# Designing a minibinder against a clostridial DRTGG domain

The surface covered by the binder was a mostly helical patch of a DRTGG domain-containing protein from Clostridia, with leucine, isoleucine and methionine side chains lying among polar and charged groups. Every structure and every effect on binding described here was predicted by computation, not measured.

The target sequence, possibly one domain of the protein: MKVSQIAQILRAEVRCGEENLDLDISYAVASDMMSDVLVCNDADRLLITGLCTVHTVLTAQILDLRAVVFVRSKRPTPEMIEVAQQNGIAILCTDMSMYNACGELYKHGMKGRARPDGTD

The starting minibinder, 67 residues long: QFSLRDALEFLLELARGDPEAQEFVAEAFREEAARAGGDDDPDTVYEIARAVIRKFREFLRRRRRQQ

The predicted pose of the binder on its target:
């Protein structure tokens, strides 16, 4: 599923990282706890979160995630956008709840974690 | 400005509620900061954080497999 399709399904505003709109995303992780995100397989390409902080964008950068969806009408600060832009991270913002955003993407074929050797 | 203090706080917050993980993160941070000679240039601080995160991911994945 392309990042542009994710934005369409979620009715999301693309805040930056438009150069990644044609990237294919196979898996997503949804959490407000970055420790859960850290243990995900490297195949996890989309982060869905309500935790709209600089720490979230830094976590995405360090894990080489290409896209982040902020749910519940959370809006990143200009500083967050600048960090994401400099690192080629697409930022999508939706009014949907985390549950509804996850549900819509799952309904359209977005999978959860890849599980080559772990749980979840 | 992303300082050495900011980097350590960020890393310890990632291990919130997990004393074993916090101890690991604190030690890894001390090692990486020492390798940088106490340099607090923003690019250096960022690279310290990345190095600690890579070690921390490995620590968490190993511990999960043991369970």
């Amino acid at each position: 599923m392309k990042v542009s399709q994710i934005a369409q399904i979620l009715r999301a505003e693309v805040r930056c990282g438009e150069e990644n709109l044609d990237l294919d995303i196979s898996y997503a992780v949804a959490s407000d706890m970055m420790s859960d995100v850290l243990v995900c397989n490297d195949a996890d390409r989309l982060l869905i979160t309500g935790l709209c902080t600089v720490h979230t964008v830094l976590t995405a950068q360090i894990l080489d995630l290409r896209a982040v969806v902020f749910v519940r009408s959370k809006r990143p600060t200009p500083e967050m956008i600048e960090v994401a832009q400099q690192n080629g991270i697409a930022i999508l913002c939706t009014d949907m709840s985390m549950y509804n955003a996850c549900g819509e993407l799952y309904k359209h074929g977005m999978k959860g974690r890849a599980r080559p050797d772990g749980t979840d | 400005q992303f300082s050495l203090r900011d980097a350590l706080e960020f890393l310890l917050e990632l291990a919130r509620g997990d004393p074993e993980a916090q101890e690991f993160v604190a030690e890894a941070f001390r090692e990486e900061a020492a390798r940088a000679g106490g340099d607090d240039d923003p690019d250096t601080v960022y690279e310290i954080a990345r190095a600690v995160i890579r070690k921390f991911r490995e620590f968490l994945r190993r511990r999960r497999r043991q369970q």

At the start, the binder's first helix placed Phe10 against target His55, Leu58 and Ile62, and Leu14 against target Met34 and Leu38. Binder Phe2, in the preceding loop, also lay on Leu58. The third helix ran past target Gln61, Ile62 and Asp64 toward Leu38 and Val39. All edits were made in the binder, each trial starting from the best design so far, called the current lead.

1. The thing to know about p.Arg50His with p.Ile53Val is that the pair strengthened the predicted interaction with the target. In the third helix, Arg50 had formed a salt bridge with target Asp64 and a hydrogen bond to the Gln61 backbone; histidine kept only the packing against Ile62. The smaller Val53 stayed on target Ile62 but lost Leu38, while binder Leu60 gained target Ser35. These contacts, mostly losses, did not explain the gain. Both edits were carried forward.

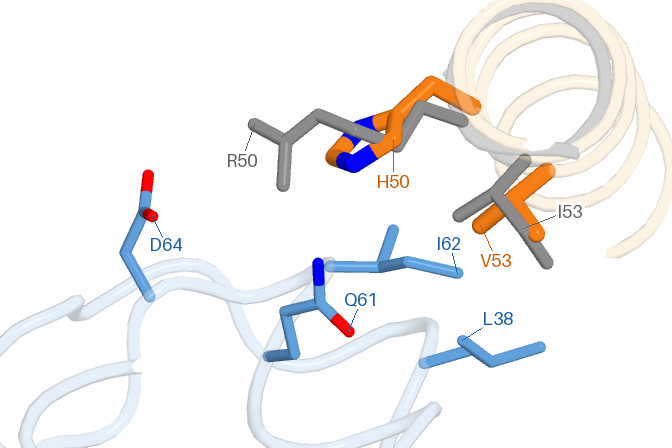
The edits p.Arg50His and p.Ile53Val, with old side chains in gray, new ones in orange, and target Leu38, Gln61, Ile62 and Asp64 in blue. These views use one predicted model apiece and draw its polar contacts as dashes; the text follows the consensus of the predictions, so the two can differ.

2. The first-helix pair p.Phe10Thr and p.Leu14Met was likely an improvement, by prediction. Thr10 kept target Leu58 and Ile62 and exchanged His55 for Thr59. Where Leu14 had touched target Met34, Met14 reached Thr59, Ile62 and Leu63. Elsewhere, binder Tyr46 gained a hydrogen bond to target Asp64, and target Ile62 gained binder Phe2 while losing His50 and Val53. Removing the bulky ring may have made room for flexible methionine on this hydrophobic patch, although the trial did not separate the edits. Both entered the current lead.

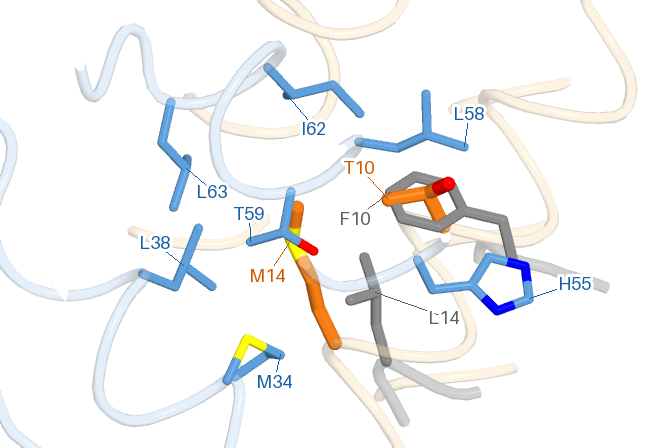
The edits p.Phe10Thr and p.Leu14Met beside target Met34, His55, Leu58, Thr59, Ile62 and Leu63.

3. With the reversal p.Met14Leu, predicted affinity for the target decreased sharply. Leucine returned to target Met34 and gave up Thr59, Ile62 and Leu63. Both side chains are hydrophobic, so the difference probably lay in shape: unbranched methionine could extend where the shorter, forked leucine could not. The current lead kept Met14.

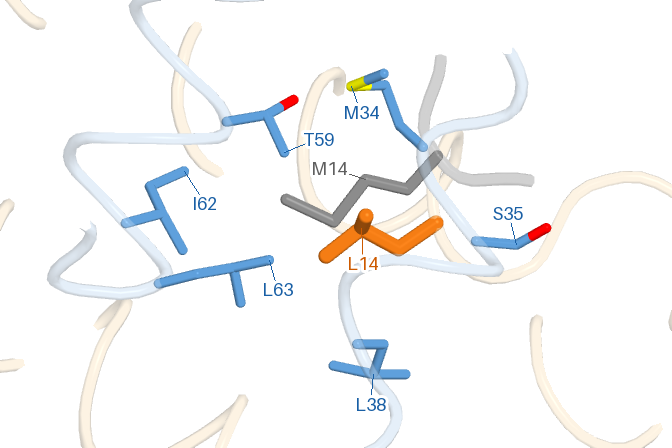
The edit p.Met14Leu with target Met34, Leu38, Thr59, Ile62 and Leu63.

4. Our model suggested that p.Phe2Met enhanced recognition of the target. The loop phenylalanine had rested on target Leu58, Gln61 and Ile62. Methionine retained the two hydrophobic partners, and binder Met14 added target Leu38. A pliable chain may have fitted this spot more comfortably than a rigid ring, even though it touched less of the target. The edit was kept.

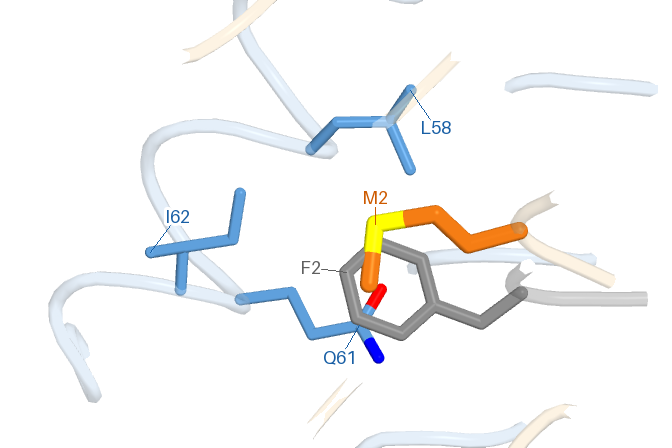
The edit p.Phe2Met next to target Leu58, Gln61 and Ile62.

5. As for p.Ala36Glu with p.Ala49Arg, the binder ended up with far worse predicted binding. Ala36, in the second helix, had made no lasting contact with the target, whereas Ala49, in the third, had sat against target Ile62. The edited binder could not be placed reliably on the target, so there were no new contacts to interpret, and this trial alone could not assign the loss to either edit. The pair was dropped.

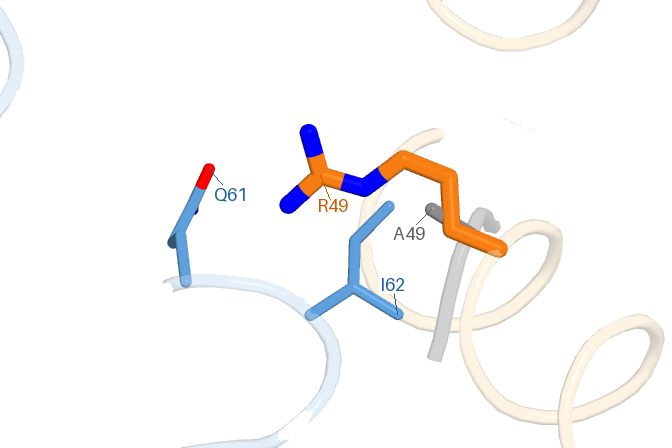
The edit p.Ala49Arg near target Gln61 and Ile62.

6. The thing to know about p.Ala49Arg by itself is that it left the predicted interaction about where it was. Arginine still lay against target Ile62 and added a salt bridge to Asp64. Binder Met2, Leu11 and Glu13 picked up target Gln61, Ile62 and His55, respectively, but Thr10 lost target Thr59, and Met14 lost Ile62 and Leu63. The gains and losses plausibly cancelled. By inference, the previous collapse had involved Glu36, alone or together with Arg49. The current lead was unchanged.

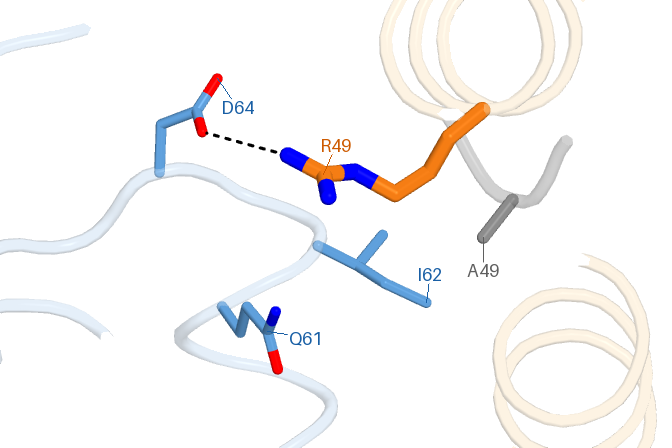
The edit p.Ala49Arg with target Gln61, Ile62 and Asp64.

7. Combining p.Glu47Arg with p.Ala49Arg was likely a wash for computed binding. Position 47, in the third helix, had no persistent target partner with either charge. Arg49 again paired with target Asp64, and binder Thr10 and Met14 gave up the same packing as before. Reversing a charge outside the interface apparently added little, and neither edit was retained.

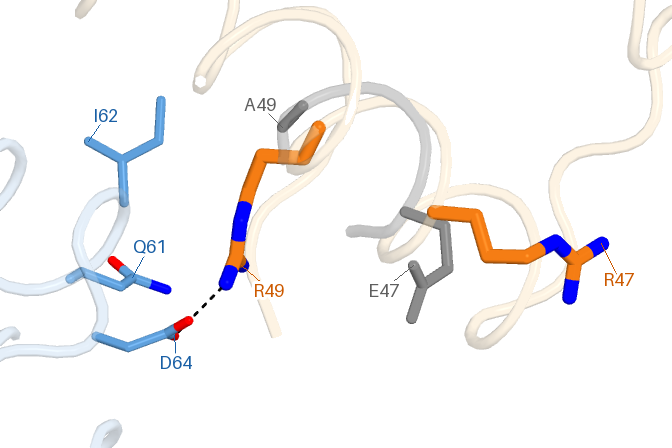
The edits p.Glu47Arg and p.Ala49Arg, with the old binder laid onto the new pose, near target Gln61, Ile62 and Asp64.

8. In the event of p.Glu23Ala together with p.Ala49Arg, affinity was expected to stay roughly put. Neither glutamate nor alanine at position 23, in the second helix, engaged the target steadily. Arg49 brought its salt bridge to target Asp64 and the same exchange of contacts elsewhere, so the design behaved much like the one with Arg49 alone. The current lead stood.

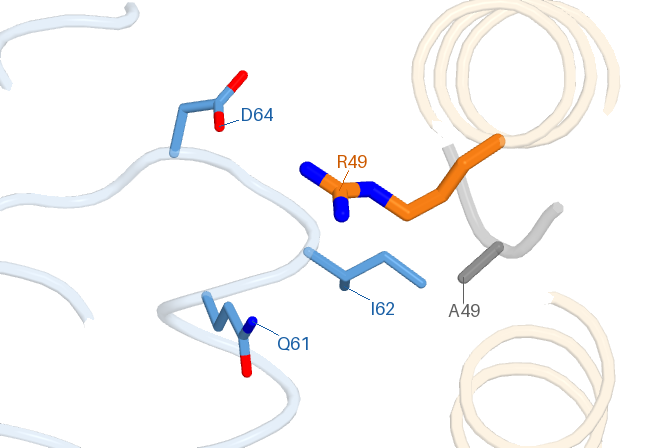
The edit p.Ala49Arg beside target Gln61, Ile62 and Asp64.

9. Our model suggested that p.Glu13Gly improved recognition of the target. This first-helix position only grazed target Met34, both before and after, and no other contact changed. The contacts therefore offered no explanation, and neither did glycine's usual tendency to destabilize a helix. Gly13 became part of the current lead.

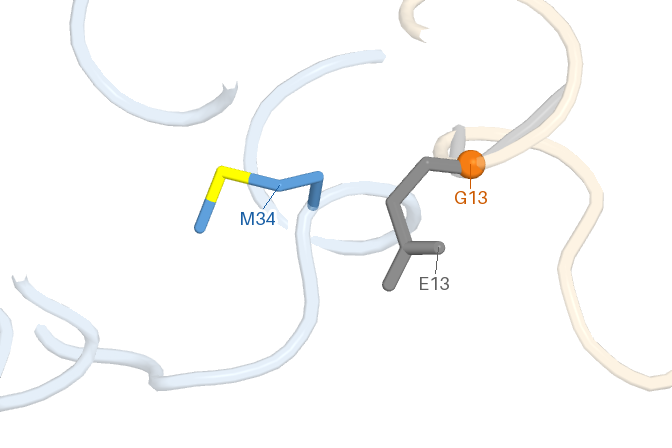
The edit p.Glu13Gly near target Met34.

10. As for p.Arg30Ala with p.Ala49Arg, the binder was predicted to bind worse. Position 30, in the second helix, held no steady target contact in either form. Arg49 bridged to target Asp64, and the other gains included a backbone hydrogen bond between binder Thr10 and target His55. However, binder Asp6, Thr10 and Met14 lost target Leu58, Thr59 and Ile62, respectively. Arg49 may have been less well tolerated now that Glu13 was gone, but an effect of Ala30 could not be excluded. Both edits were discarded.

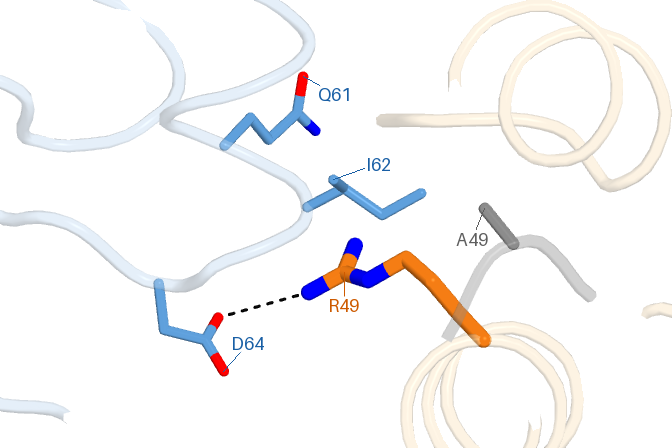
The edit p.Ala49Arg alongside target Gln61, Ile62 and Asp64.

11. The pairing of p.Ala49Arg and p.Arg61Leu was likely a setback, according to the model. Leu61, late in the third helix, found target Val39, where arginine had had no regular partner. Arg49 touched target Ile62, this time without the salt bridge. Binder Asp6 and Thr10 again lost target Leu58 and Thr59, and Met14 lost Leu63. The added contacts, including the hydrophobic one at the rim, seemingly did not repay the disturbed packing of the first helix. The current lead remained.

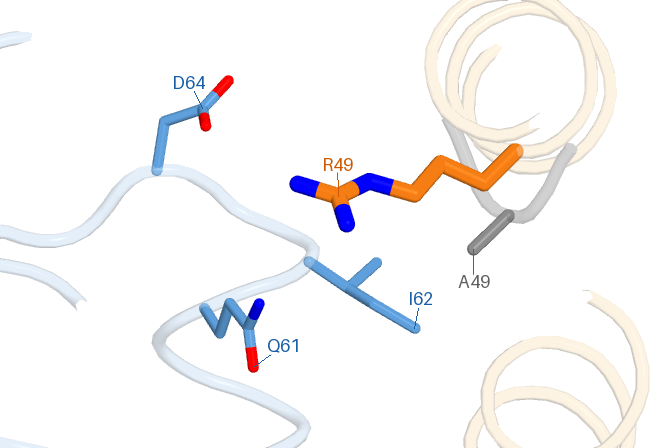
The edit p.Ala49Arg, drawn with target Gln61, Ile62 and Asp64.

12. With p.Tyr46Glu and p.Arg57Gln, both in the third helix, affinity was expected to decrease. Tyr46 had hydrogen-bonded to target Asp64, and glutamate instead set one negative charge beside another. Arg57 had bonded to the backbones of target Leu38 and Cys40, despite lying near the positive Arg45. Gln57 avoided that like-charge pairing, kept the Leu38 bond and formed one to target Asn41, but lost Cys40. Either the acidic repulsion or the missing backbone bond could have accounted for the decline. Neither edit was kept.

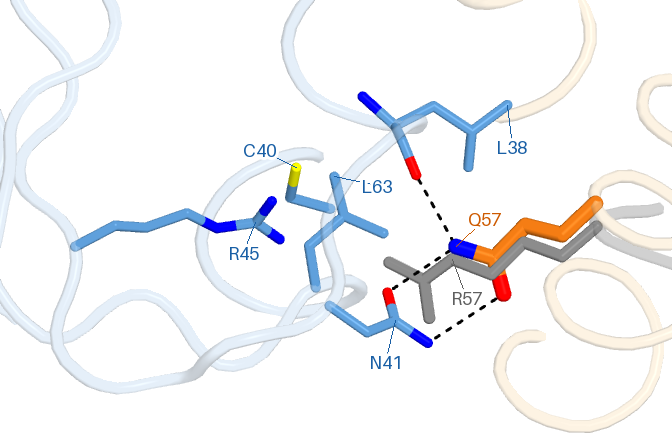
The edit p.Arg57Gln among target Leu38, Cys40, Asn41, Arg45 and Leu63.

13. Our model suggested that p.Met2Val hindered recognition of the target. Valine held on to target Leu58 but not Ile62, and binder Met14 also lost Ile62. Phenylalanine and methionine had both spanned these two target residues from the loop, so valine was probably too short. Met2 stayed in the current lead.

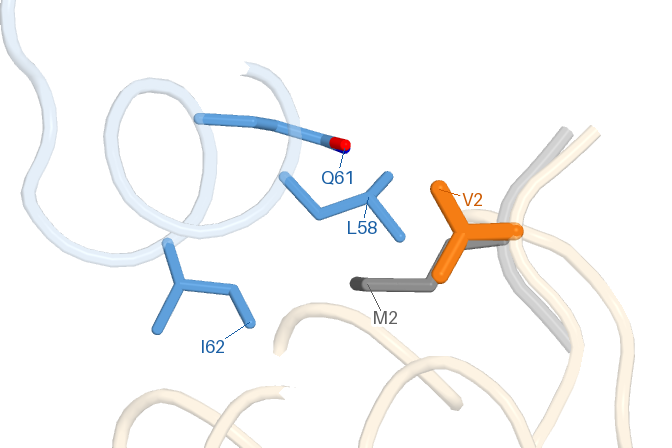
The edit p.Met2Val next to target Leu58, Gln61 and Ile62.

14. As for p.Gln1His with p.Glu47Arg, the binder ended up binding about as well as before in the prediction. The first residue merely brushed target Gln86, whether glutamine or histidine, and position 47 again had no stable contact. Both sites seemed too peripheral for these edits to matter, and the current lead was left as it was.

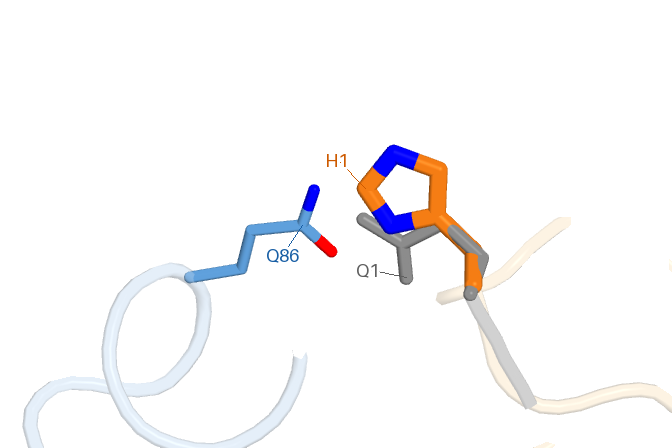
The edit p.Gln1His near target Gln86.

15. The thing to know about p.Gln1Asn with p.Thr10Phe is that the pair greatly weakened the modelled interaction. Thr10 had nestled against target Leu58, Thr59 and Ile62, while Gln1 had scarcely reached Gln86. After the edits, no dependable bound arrangement emerged. Phenylalanine was the likelier cause, though it was not tested alone. The starting design had accommodated that ring, but the interface since formed around binder Met14 may have left no room for it. The edits were dropped.

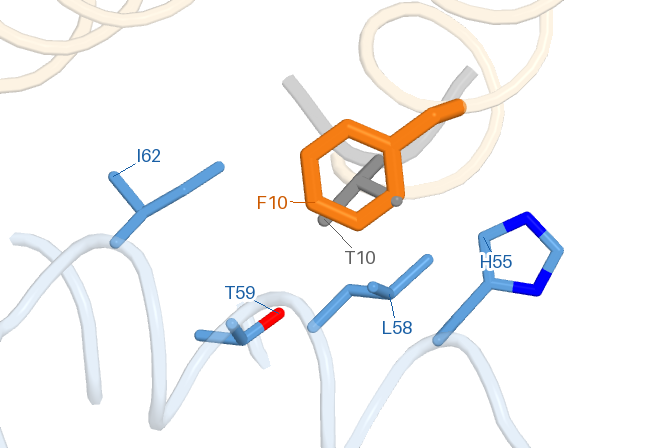
The edit p.Thr10Phe with target His55, Leu58, Thr59 and Ile62.

16. The combination of p.Thr10Asn and p.Tyr46Ser was predicted to be a large setback. Asn10 still touched target Leu58 and Ile62, and it formed hydrogen bonds to Thr59 and the His55 backbone. The short Ser46 lost tyrosine's bond to target Asp64, and binder Asp6 came away from Leu58. Polar groups must shed water to enter an interface, so the new hydrogen bonds may have earned little, but that cost could not be separated from the loss of Tyr46. Neither edit was carried forward.

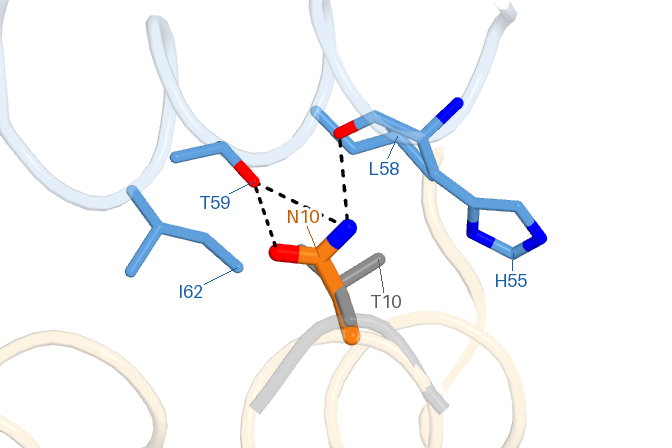
The edit p.Thr10Asn with target His55, Leu58, Thr59 and Ile62.

The best design overall was the one from trial 9, carrying p.Phe2Met, p.Phe10Thr, p.Glu13Gly, p.Leu14Met, p.Arg50His and p.Ile53Val. It was predicted to be far better than the start, and its interface was modelled with confidence.

Its sequence: QMSLRDALETLLGMARGDPEAQEFVAEAFREEAARAGGDDDPDTVYEIAHAVVRKFREFLRRRRRQQ

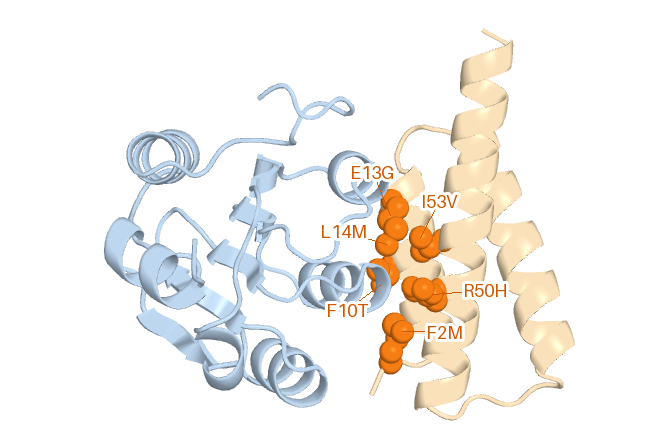
The whole final complex, with the target in pale blue, the binder in pale orange, and side chains that differ from the start as orange spheres.

What this target wanted, as far as the predictions went, was close coverage of its hydrophobic Leu38, Leu58, Ile62 and Leu63. They favored long, flexible methionine at binder position 14, which reached target Leu38, Thr59, Ile62 and Leu63, and at position 2, which spanned Leu58 and Ile62. Between them, compact threonine at position 10 was the preferred companion. Binder Asp6, Ala49, Val53 and Phe56 completed the packing, on target Leu58, Ile62, Leu63 and Leu38, respectively. Glycine was favored over glutamate at position 13, for no evident reason.

Around that core, the favored design offered hydrogen-bonding side chains: binder Tyr46 and His50 to target Asp64, and binder Arg57 to the backbones of target Leu38 and Cys40. The predictions argued against the shorter, branched valine at position 2 and leucine at 14. With less certainty, because the edits came in pairs, they also disfavored phenylalanine or asparagine at 10, glutamate at 36, glutamate or serine at 46, and glutamine at 57. Arginine at 49 never improved a design, even when it formed a salt bridge, so the predictions favored preserving the central packing over trading it for a new polar contact.